Interviewer: The target is 2-iminobutanoate/2-iminopropanoate deaminase: MKLIYTDQAPAAVGPYSQAVQLSNGFLYISGQLGFDPKTMVLGTDIQTQASQVLANINAILIAANYNKNNVVKTTILLKDINDFSVVNEVYETFFGLHKPARSTFAVKDLPKAGLVEIEIIAFK

The starting nanobody, numbered sequentially like the target, is: QVQLVESGGGLVQAGGSLRLSCGASGTLENIYILGWYRQASGKQRELVASIDSDGTAGYADSVKGRFTISRDNAKNTVYLQMNSLKPEDTAVYYCKAMEIPGNRMTQYWGQGTQVTVSS

In silico complex, binder last:
Amino acid sequence: MKLIYTDQAPAAVGPYSQAVQLSNGFLYISGQLGFDPKTMVLGTDIQTQASQVLANINAILIAANYNKNNVVKTTILLKDINDFSVVNEVYETFFGLHKPARSTFAVKDLPKAGLVEIEIIAFK
Amino acid sequence: QVQLVESGGGLVQAGGSLRLSCGASGTLENIYILGWYRQASGKQRELVASIDSDGTAGYADSVKGRFTISRDNAKNTVYLQMNSLKPEDTAVYYCKAMEIPGNRMTQYWGQGTQVTVSS
């Protein structure tokens, strides 16, 4: 089991890792919020936050020597289900024609008043 | 900042070929992914082909084996070679680019070029 770290994504400031890589080829990426990893400032709208979430995920994938085409499952947590179409457009831009398994649902609250959080499972 | 301009659209008979070009005003070397989208009249825009920064290409099932995406970073251009065209390929075709400078995703759209396939 290998713990993944990069300074190109928000630091893990608690009892968790940015990602955990198993010897069988699975990679589990902690749910990412739309924080800028340098400033730790959250974007002001849903499109900005979703874009930053996916950029943070991408940085963690790179640090583990994975890429978006290794992603097999995504879980999208929304503060407001009405943001689904905006998040979906940003998501499609990031993944292109790669189509991981996906769950999407609304939650009561996200940490730090986030609008979107995305969790990733990858395999190679 | 990147500006995208499509060209190469036009009228073609079914079974024919067209090559679309997407020229960029900035460099394509920092682009994370490029995609060709199409929108037929009265339908939603759909992604039909994409190419990653490492050259990995993807295709929608409806165009696999007929369309080929490629990029020429020296010319700041992305191409879509469309062969064996069908009337159902009739649409406005848009080029879209995304980059992640530092840790921020930025997206750019072209203005579109019309492709019409007559039966």
């Amino acid at each position: 089991m290998k713990l993944i770290y990069t300074d190109q994504a928000p630091a893990a400031v608690g009892p968790y890792s940015q990602a955990v890589q198993l010897s069988n080829g699975f990679l589990y990426i902690s749910g990412q919020l739309g924080f800028d990893p340098k400033t730790m400032v959250l974007g002001t709208d849903i499109q900005t936050q979703a874009s930053q979430v996916l950029a943070n995920i991408n940085a963690i994938l790179i640090a583990a020597n994975y890429n978006k085409n290794n992603v097999v499952k995504t879980t999208i947590l929304l503060k407001d289900i009405n943001d689904f179409s905006v998040v979906n457009e940003v998501y499609e831009t990031f993944f292109g024609l790669h189509k991981p398994a996906r769950s999407t649902f609304a939650v009561k609250d996200l940490p730090k008043a986030g609008l979107v959080e995305i969790e990733i499972i990858a395999f190679k | 900042q990147v500006q995208l301009v499509e060209s190469g659209g036009g009228l073609v008979q079914a079974g024919g070929s067209l090559r679309l070009s997407c020229g960029a005003s900035g460099t394509l070397e920092n682009i994370y992914i490029l995609g060709w989208y199409r929108q037929a009249s009265g339908k939603q825009r759909e992604l039909v082909a994409s190419i990653d920064s490492d050259g990995t290409a993807g295709y929608a099932d409806s165009v696999k084996g007929r369309f080929t995406i490629s990029r020429d970073n020296a010319k700041n251009t992305v191409y879509l070679q469309m062969n064996s065209l069908k009337p159902e390929d009739t649409a406005v075709y848009y080029c879209k680019a995304m980059e992640i400078p530092g840790n921020r995703m930025t997206q750019y759209w072209g203005q579109g070029t019309q492709v019409t396939v007559s039966s």

Designer: Every structure and binding change here is a computed prediction, not a measurement.

Interviewer: Would N103Q with R104K, in the binder's CDR3, count as affinity maturation?

Designer: No, predicted affinity erodes. N103 hydrogen-bonds to the target's Q8 and Q52, and R104 forms a salt bridge with target D36. Glutamine lengthens the amide side chain and lysine keeps the charge, yet the candidate has no reliable pose, and neither swap can be singled out.

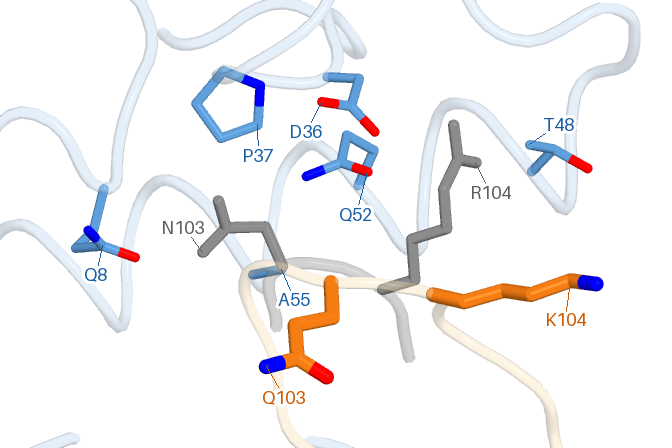
N103Q and R104K near target Q8, D36 and Q52, with old side chains gray, new ones orange and target residues blue. The close-ups each come from a single predicted structure, whose polar contacts are dashed; the discussion ignores those that don't recur across predictions.

Interviewer: Briefly: I33V plus N103G, and binding?

Designer: They impair it, by prediction. I33, in CDR1, only grazes the target around T93 and F94, while glycine removes N103's polar side chain. With no trustworthy pose, the cause stays unclear.

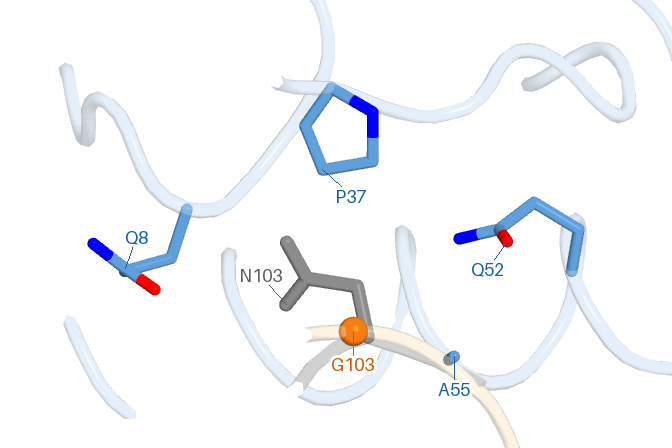
N103G beside target Q8, Q52 and A55.

Interviewer: What is the net effect of N103D with R104K?

Designer: A predicted loss, again without a dependable pose. Aspartate brings negative charge near the target's acidic D36, which may be unwelcome, though R104K clouds that reading.

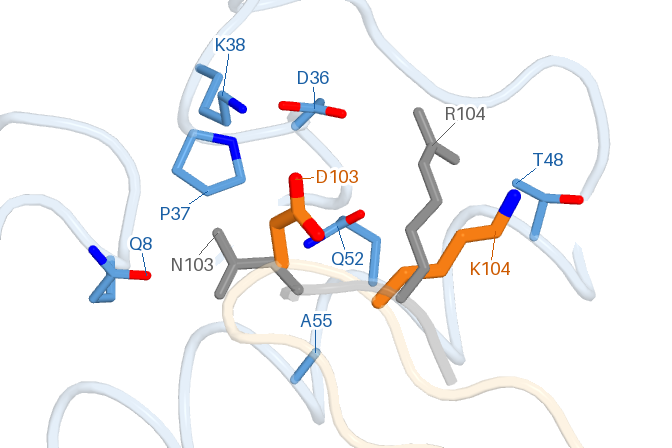
N103D and R104K with target Q8, D36 and Q52.

Interviewer: Is the interaction likely to be reinforced by I100V?

Designer: No, it is likely undermined. I100, in CDR3, rests against N58 on a target helix. Valine is one carbon smaller and may fill that space less well, but its placement is too uncertain to tell.

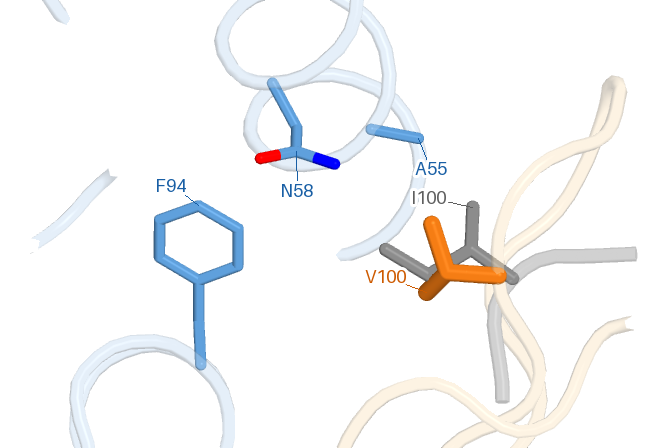
I100V near target A55, N58 and F94.

Interviewer: Would G58T, in CDR2, mature affinity?

Designer: No, modelled affinity falls, and no convincing complex emerges. The binder's G58 just brushes L97 on a target loop. Threonine might crowd it or restrict the binder's backbone. The starting design remains the running best.

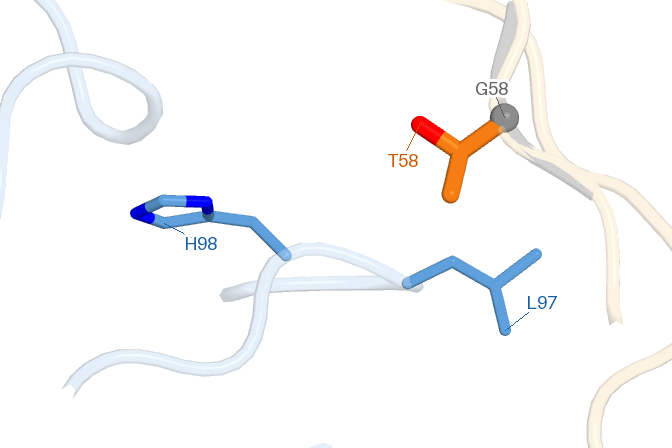
G58T laid onto the earlier pose, beside target L97 and H98.

Interviewer: What do M105L and Q107M, both in CDR3, do for binding?

Designer: They greatly improve it in the prediction, and both enter the running best. M105 lay against target S51, and leucine reaches V90 as well. Methionine gives up Q107's hydrogen bond to target T93 but nestles against both T93 and V90. I infer that this helical patch suits nonpolar side chains, though the swaps share the credit.

Elsewhere, binder Y32 gains a hydrogen bond to target N58, binder K96 a salt bridge to target E89, and binder I100 a contact with target F94.

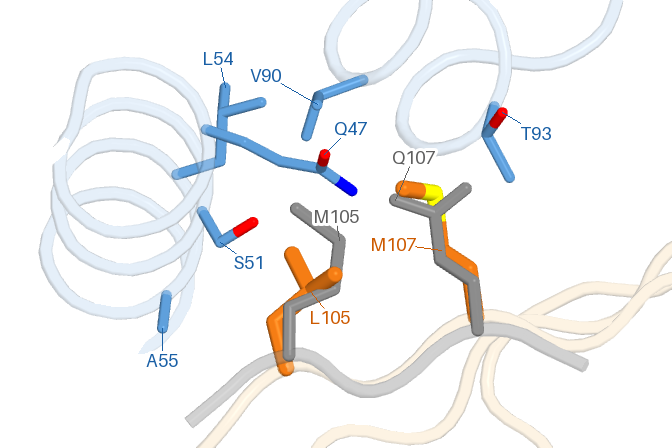
M105L and Q107M with target S51, V90 and T93.

Interviewer: What is the net effect of giving that running best Y32G and M98P?

Designer: A large predicted loss, with no credible pose. Y32, in CDR1, lies against target N58, K68 and F94, and M98, in CDR3, covers target T93 and F94. Glycine removes the ring, while proline shortens the side chain and constrains the backbone. Together they probably leave F94 poorly covered.

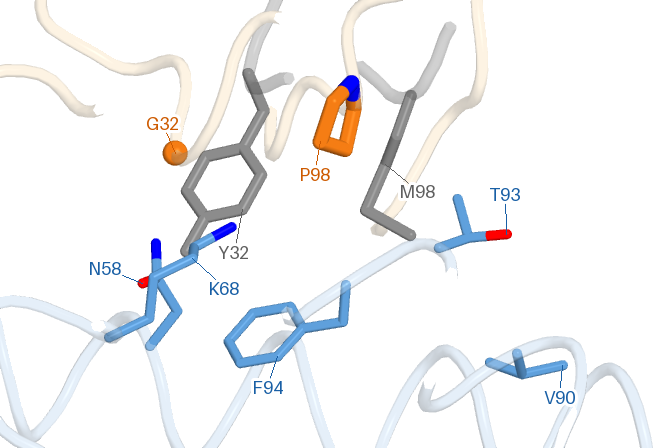
Y32G and M98P near target N58, K68, T93 and F94.

Interviewer: Are Y59H and N103D likely to strengthen the interaction?

Designer: No, they likely weaken it severely. Y59, in CDR2, hardly meets target L97. N103 by now also touches target A55 and hydrogen-bonds to N56. Aspartate's side chain cannot donate hydrogen bonds as asparagine's does, which may matter, but these paired swaps give no firm pose to check.

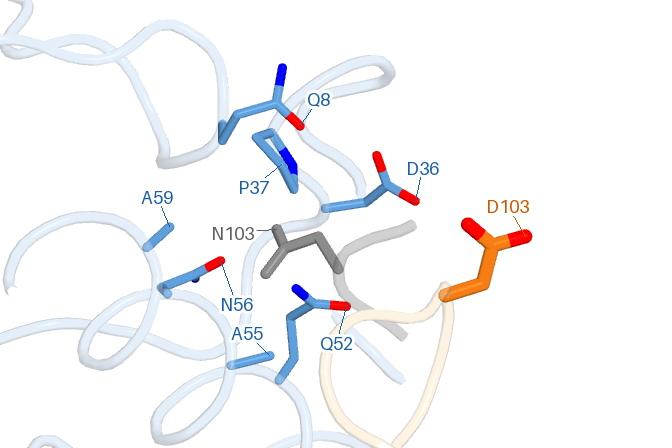
N103D laid onto the earlier pose, with target Q8, D36, Q52 and N56.

Interviewer: Would I100L with N103I be an affinity-maturing change?

Designer: No, computed affinity drops sharply. I100 fits against target A55, N58 and F94, and leucine branches differently. Isoleucine at 103 puts hydrocarbon among polar partners. Either could disturb the fit, and no reliable complex is predicted.

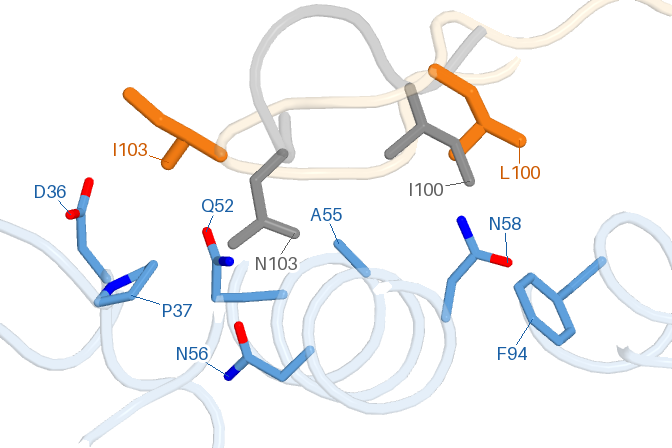
I100L and N103I laid onto the earlier pose, near target Q52, A55, N58 and F94.

Interviewer: Briefly: I33L plus L105R, and binding?

Designer: They impair it badly, by prediction, leaving the pose unresolved. I33 only skims the target, whereas L105 sits on target S51 and V90. A long, charged arginine seems ill suited to that patch, though I33L may contribute.

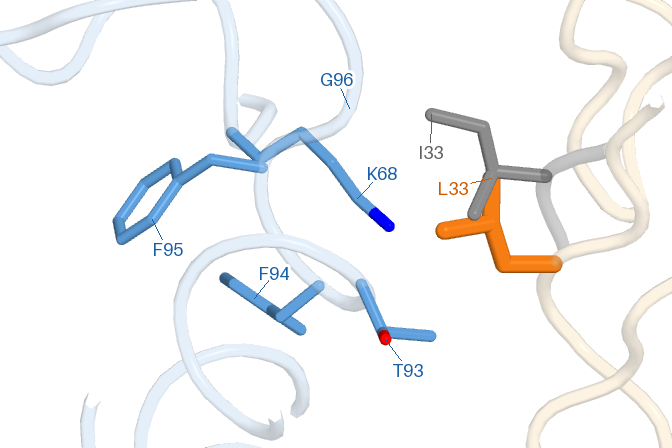
I33L beside target K68, T93, F94 and G96.

Interviewer: What is the net effect of N103L alone?

Designer: A large modelled loss, with no dependable pose. This time the change at 103 is isolated. Leucine is bulkier and has no polar group, so it plausibly fits badly among target Q8, Q52 and N56.

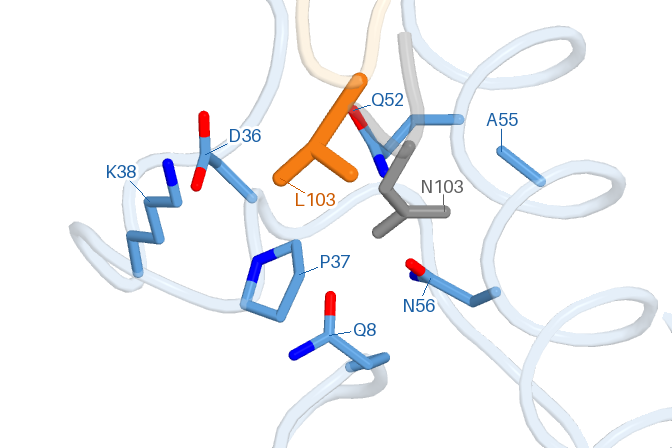
N103L with target Q8, Q52, A55 and N56.

Interviewer: Is the interaction likely to be reinforced by Y32E and N103Y?

Designer: No, it is likely undermined heavily. Glutamate might pair with target K68, but it sacrifices the ring against F94, and tyrosine may overfill N103's site. Without a trustworthy pose, both explanations are tentative.

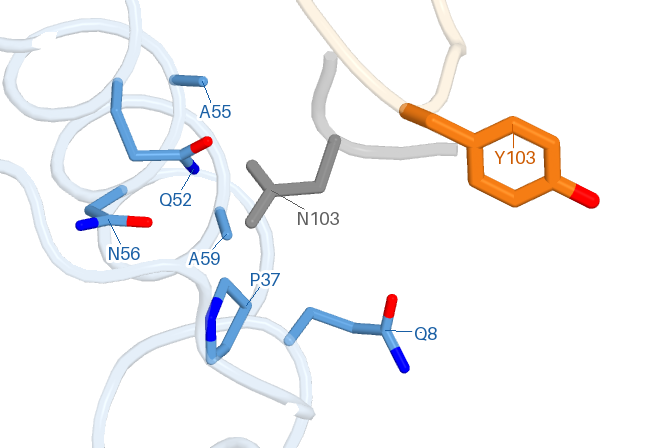
N103Y laid onto the earlier pose, near target Q8, Q52, A55 and N56.

Interviewer: Would L105N mature affinity?

Designer: No, predicted affinity erodes steeply. Leucine's contacts with target S51 and V90 vanish, and asparagine finds no lasting partner. The binder shifts: its A60 meets target L97 and its M107 meets E89, but its Y32, D52 and I100 lose their contacts with target K68, N69 and N58, respectively. That suggests a nonpolar residue at 105 helps anchor the whole pose.

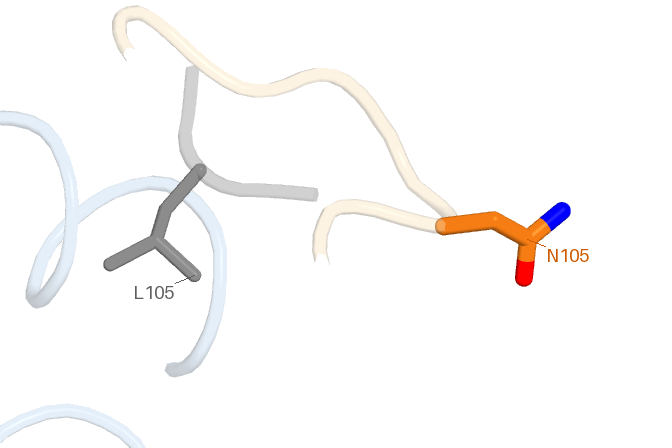
L105N, with the old binder laid onto the new pose.

Interviewer: What do L34V and R104K do for binding?

Designer: They improve it in the prediction, and both join the running best. The contacts don't explain why. Position 34, in CDR1, has no steady target contact before or after, and lysine here fails to hold arginine's salt bridge to target D36. Still, R104K is tolerated in this setting, despite appearing in two earlier losses.

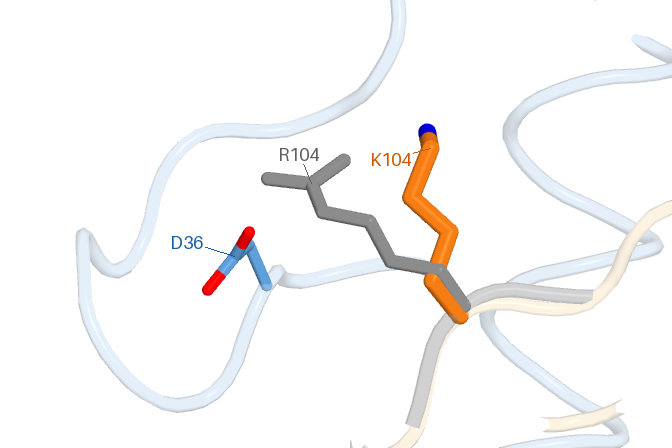
R104K beside target D36.

Interviewer: What is the net effect of adding I33M and S50L?

Designer: A large predicted loss. Position 33 rests on target T93 with either residue. S50, in CDR2, hydrogen-bonds to the backbone of target L97, and leucine trades that for packing against target G96 and L97.

Binder M107 and W109 gain contacts with target E89, but binder Y32 loses target N58, and the binder's framework L47 loses target E92 and G96. The added bulk may displace neighbouring contacts, though neither swap is isolated.

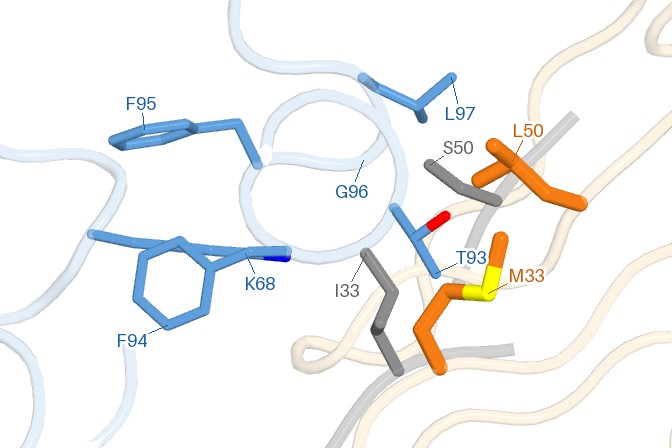
I33M and S50L with target T93, F94, G96 and L97.

Interviewer: Is I100W likely to reinforce the interaction?

Designer: No, it likely undermines it severely, and no convincing pose remains. Tryptophan is probably too large for isoleucine's place among target A55, N58 and F94. Since valine also fares worse, this site seems to select for shape as well as hydrophobicity.

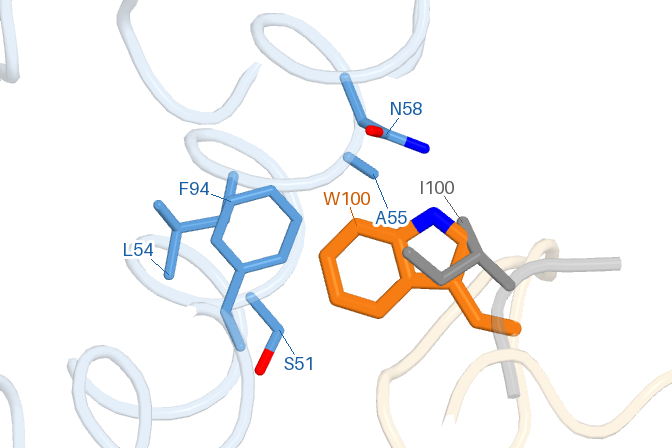
I100W near target A55, N58 and F94.

Interviewer: Would Y59T with N103G count as affinity maturation?

Designer: No, modelled affinity stays about flat, so neither is carried forward. Threonine grazes target L97 as tyrosine did. Glycine keeps the backbone hydrogen bond to target Q52 while losing the contacts with Q8, A55 and N56. So N103's side chain looks dispensable in this candidate, unlike what the earlier pairing with I33V might suggest. An ill-fitting side chain may cost more than none.

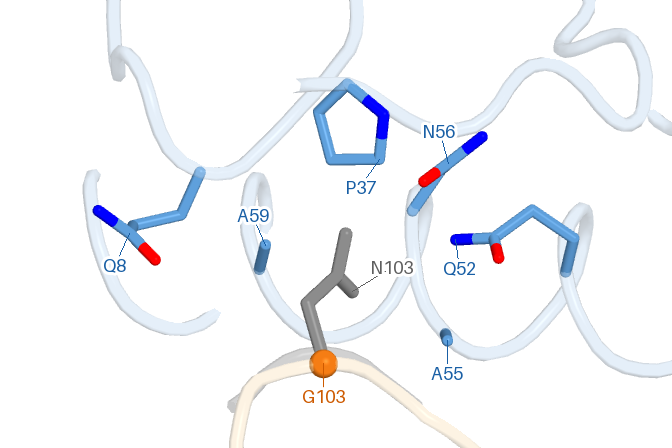
N103G with target Q8, Q52, A55 and N56.

Interviewer: Briefly: Y32F and binding?

Designer: It improves predicted binding and enters the running best. Both rings lie against target N58, K68 and F94. By this stage tyrosine no longer hydrogen-bonds to N58, so removing its hydroxyl may spare the cost of burying an unpaired polar group. The contacts themselves are unchanged.

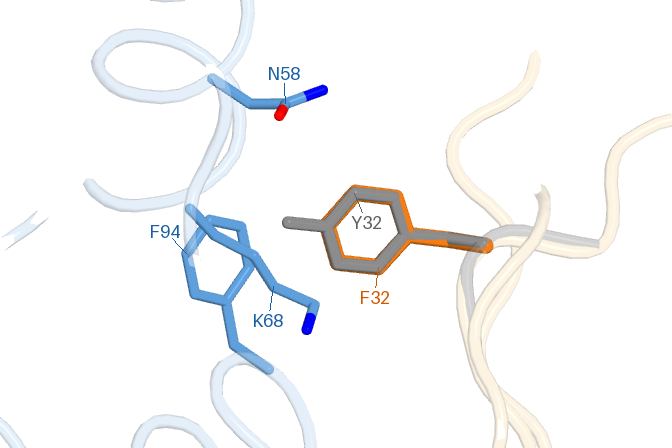
Y32F beside target N58, K68 and F94.

Interviewer: Which design is best overall?

Designer: That last candidate, carrying Y32F, L34V, R104K, M105L and Q107M. It is predicted to bind far better than the start, with a confidently modelled interface in which binder K104 does form a salt bridge with target D36.

Its sequence is: QVQLVESGGGLVQAGGSLRLSCGASGTLENIFIVGWYRQASGKQRELVASIDSDGTAGYADSVKGRFTISRDNAKNTVYLQMNSLKPEDTAVYYCKAMEIPGNKLTMYWGQGTQVTVSS

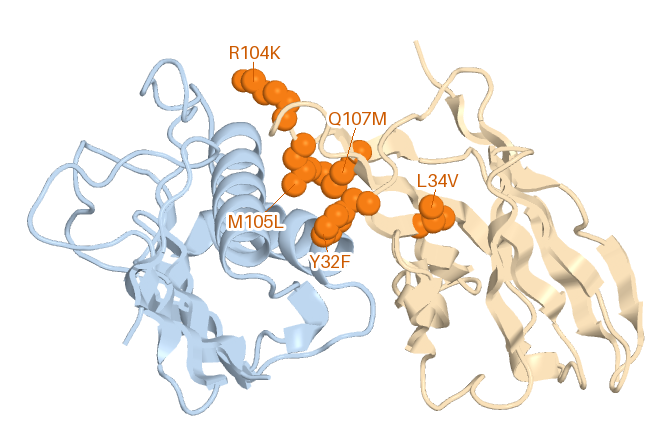
The whole final complex, with the target pale blue, the binder pale orange and side chains that differ from the start as orange spheres.

Interviewer: What does this target want from a binder?

Designer: The predictions favor well-fitted nonpolar side chains on its helices. That means phenylalanine at binder position 32 against target N58, K68 and F94, methionine at 98 over T93 and F94, and isoleucine at 100 against A55 and N58. Leucine at 105 and methionine at 107 cover the target's S51, V90 and T93, and together bring the largest predicted gain.

Polar contacts surround that core. Binder D52 pairs with target K68 and N69, binder K96 with target E89 and T93, and binder K104 with target D36, although positions 52 and 96 are never varied. The binder's small S50 bonds to the target's L97 backbone, beside binder L47's packing. At 103, asparagine fits, and glycine is tolerated in one setting.

The predictions disfavor resizing I100, making 105 polar, and putting leucine at 103 or threonine at 58. Less certainly, because the evidence comes from paired swaps, they also argue against losing the ring at 32, adding bulk at 50, or placing an acidic or other bulky residue at 103.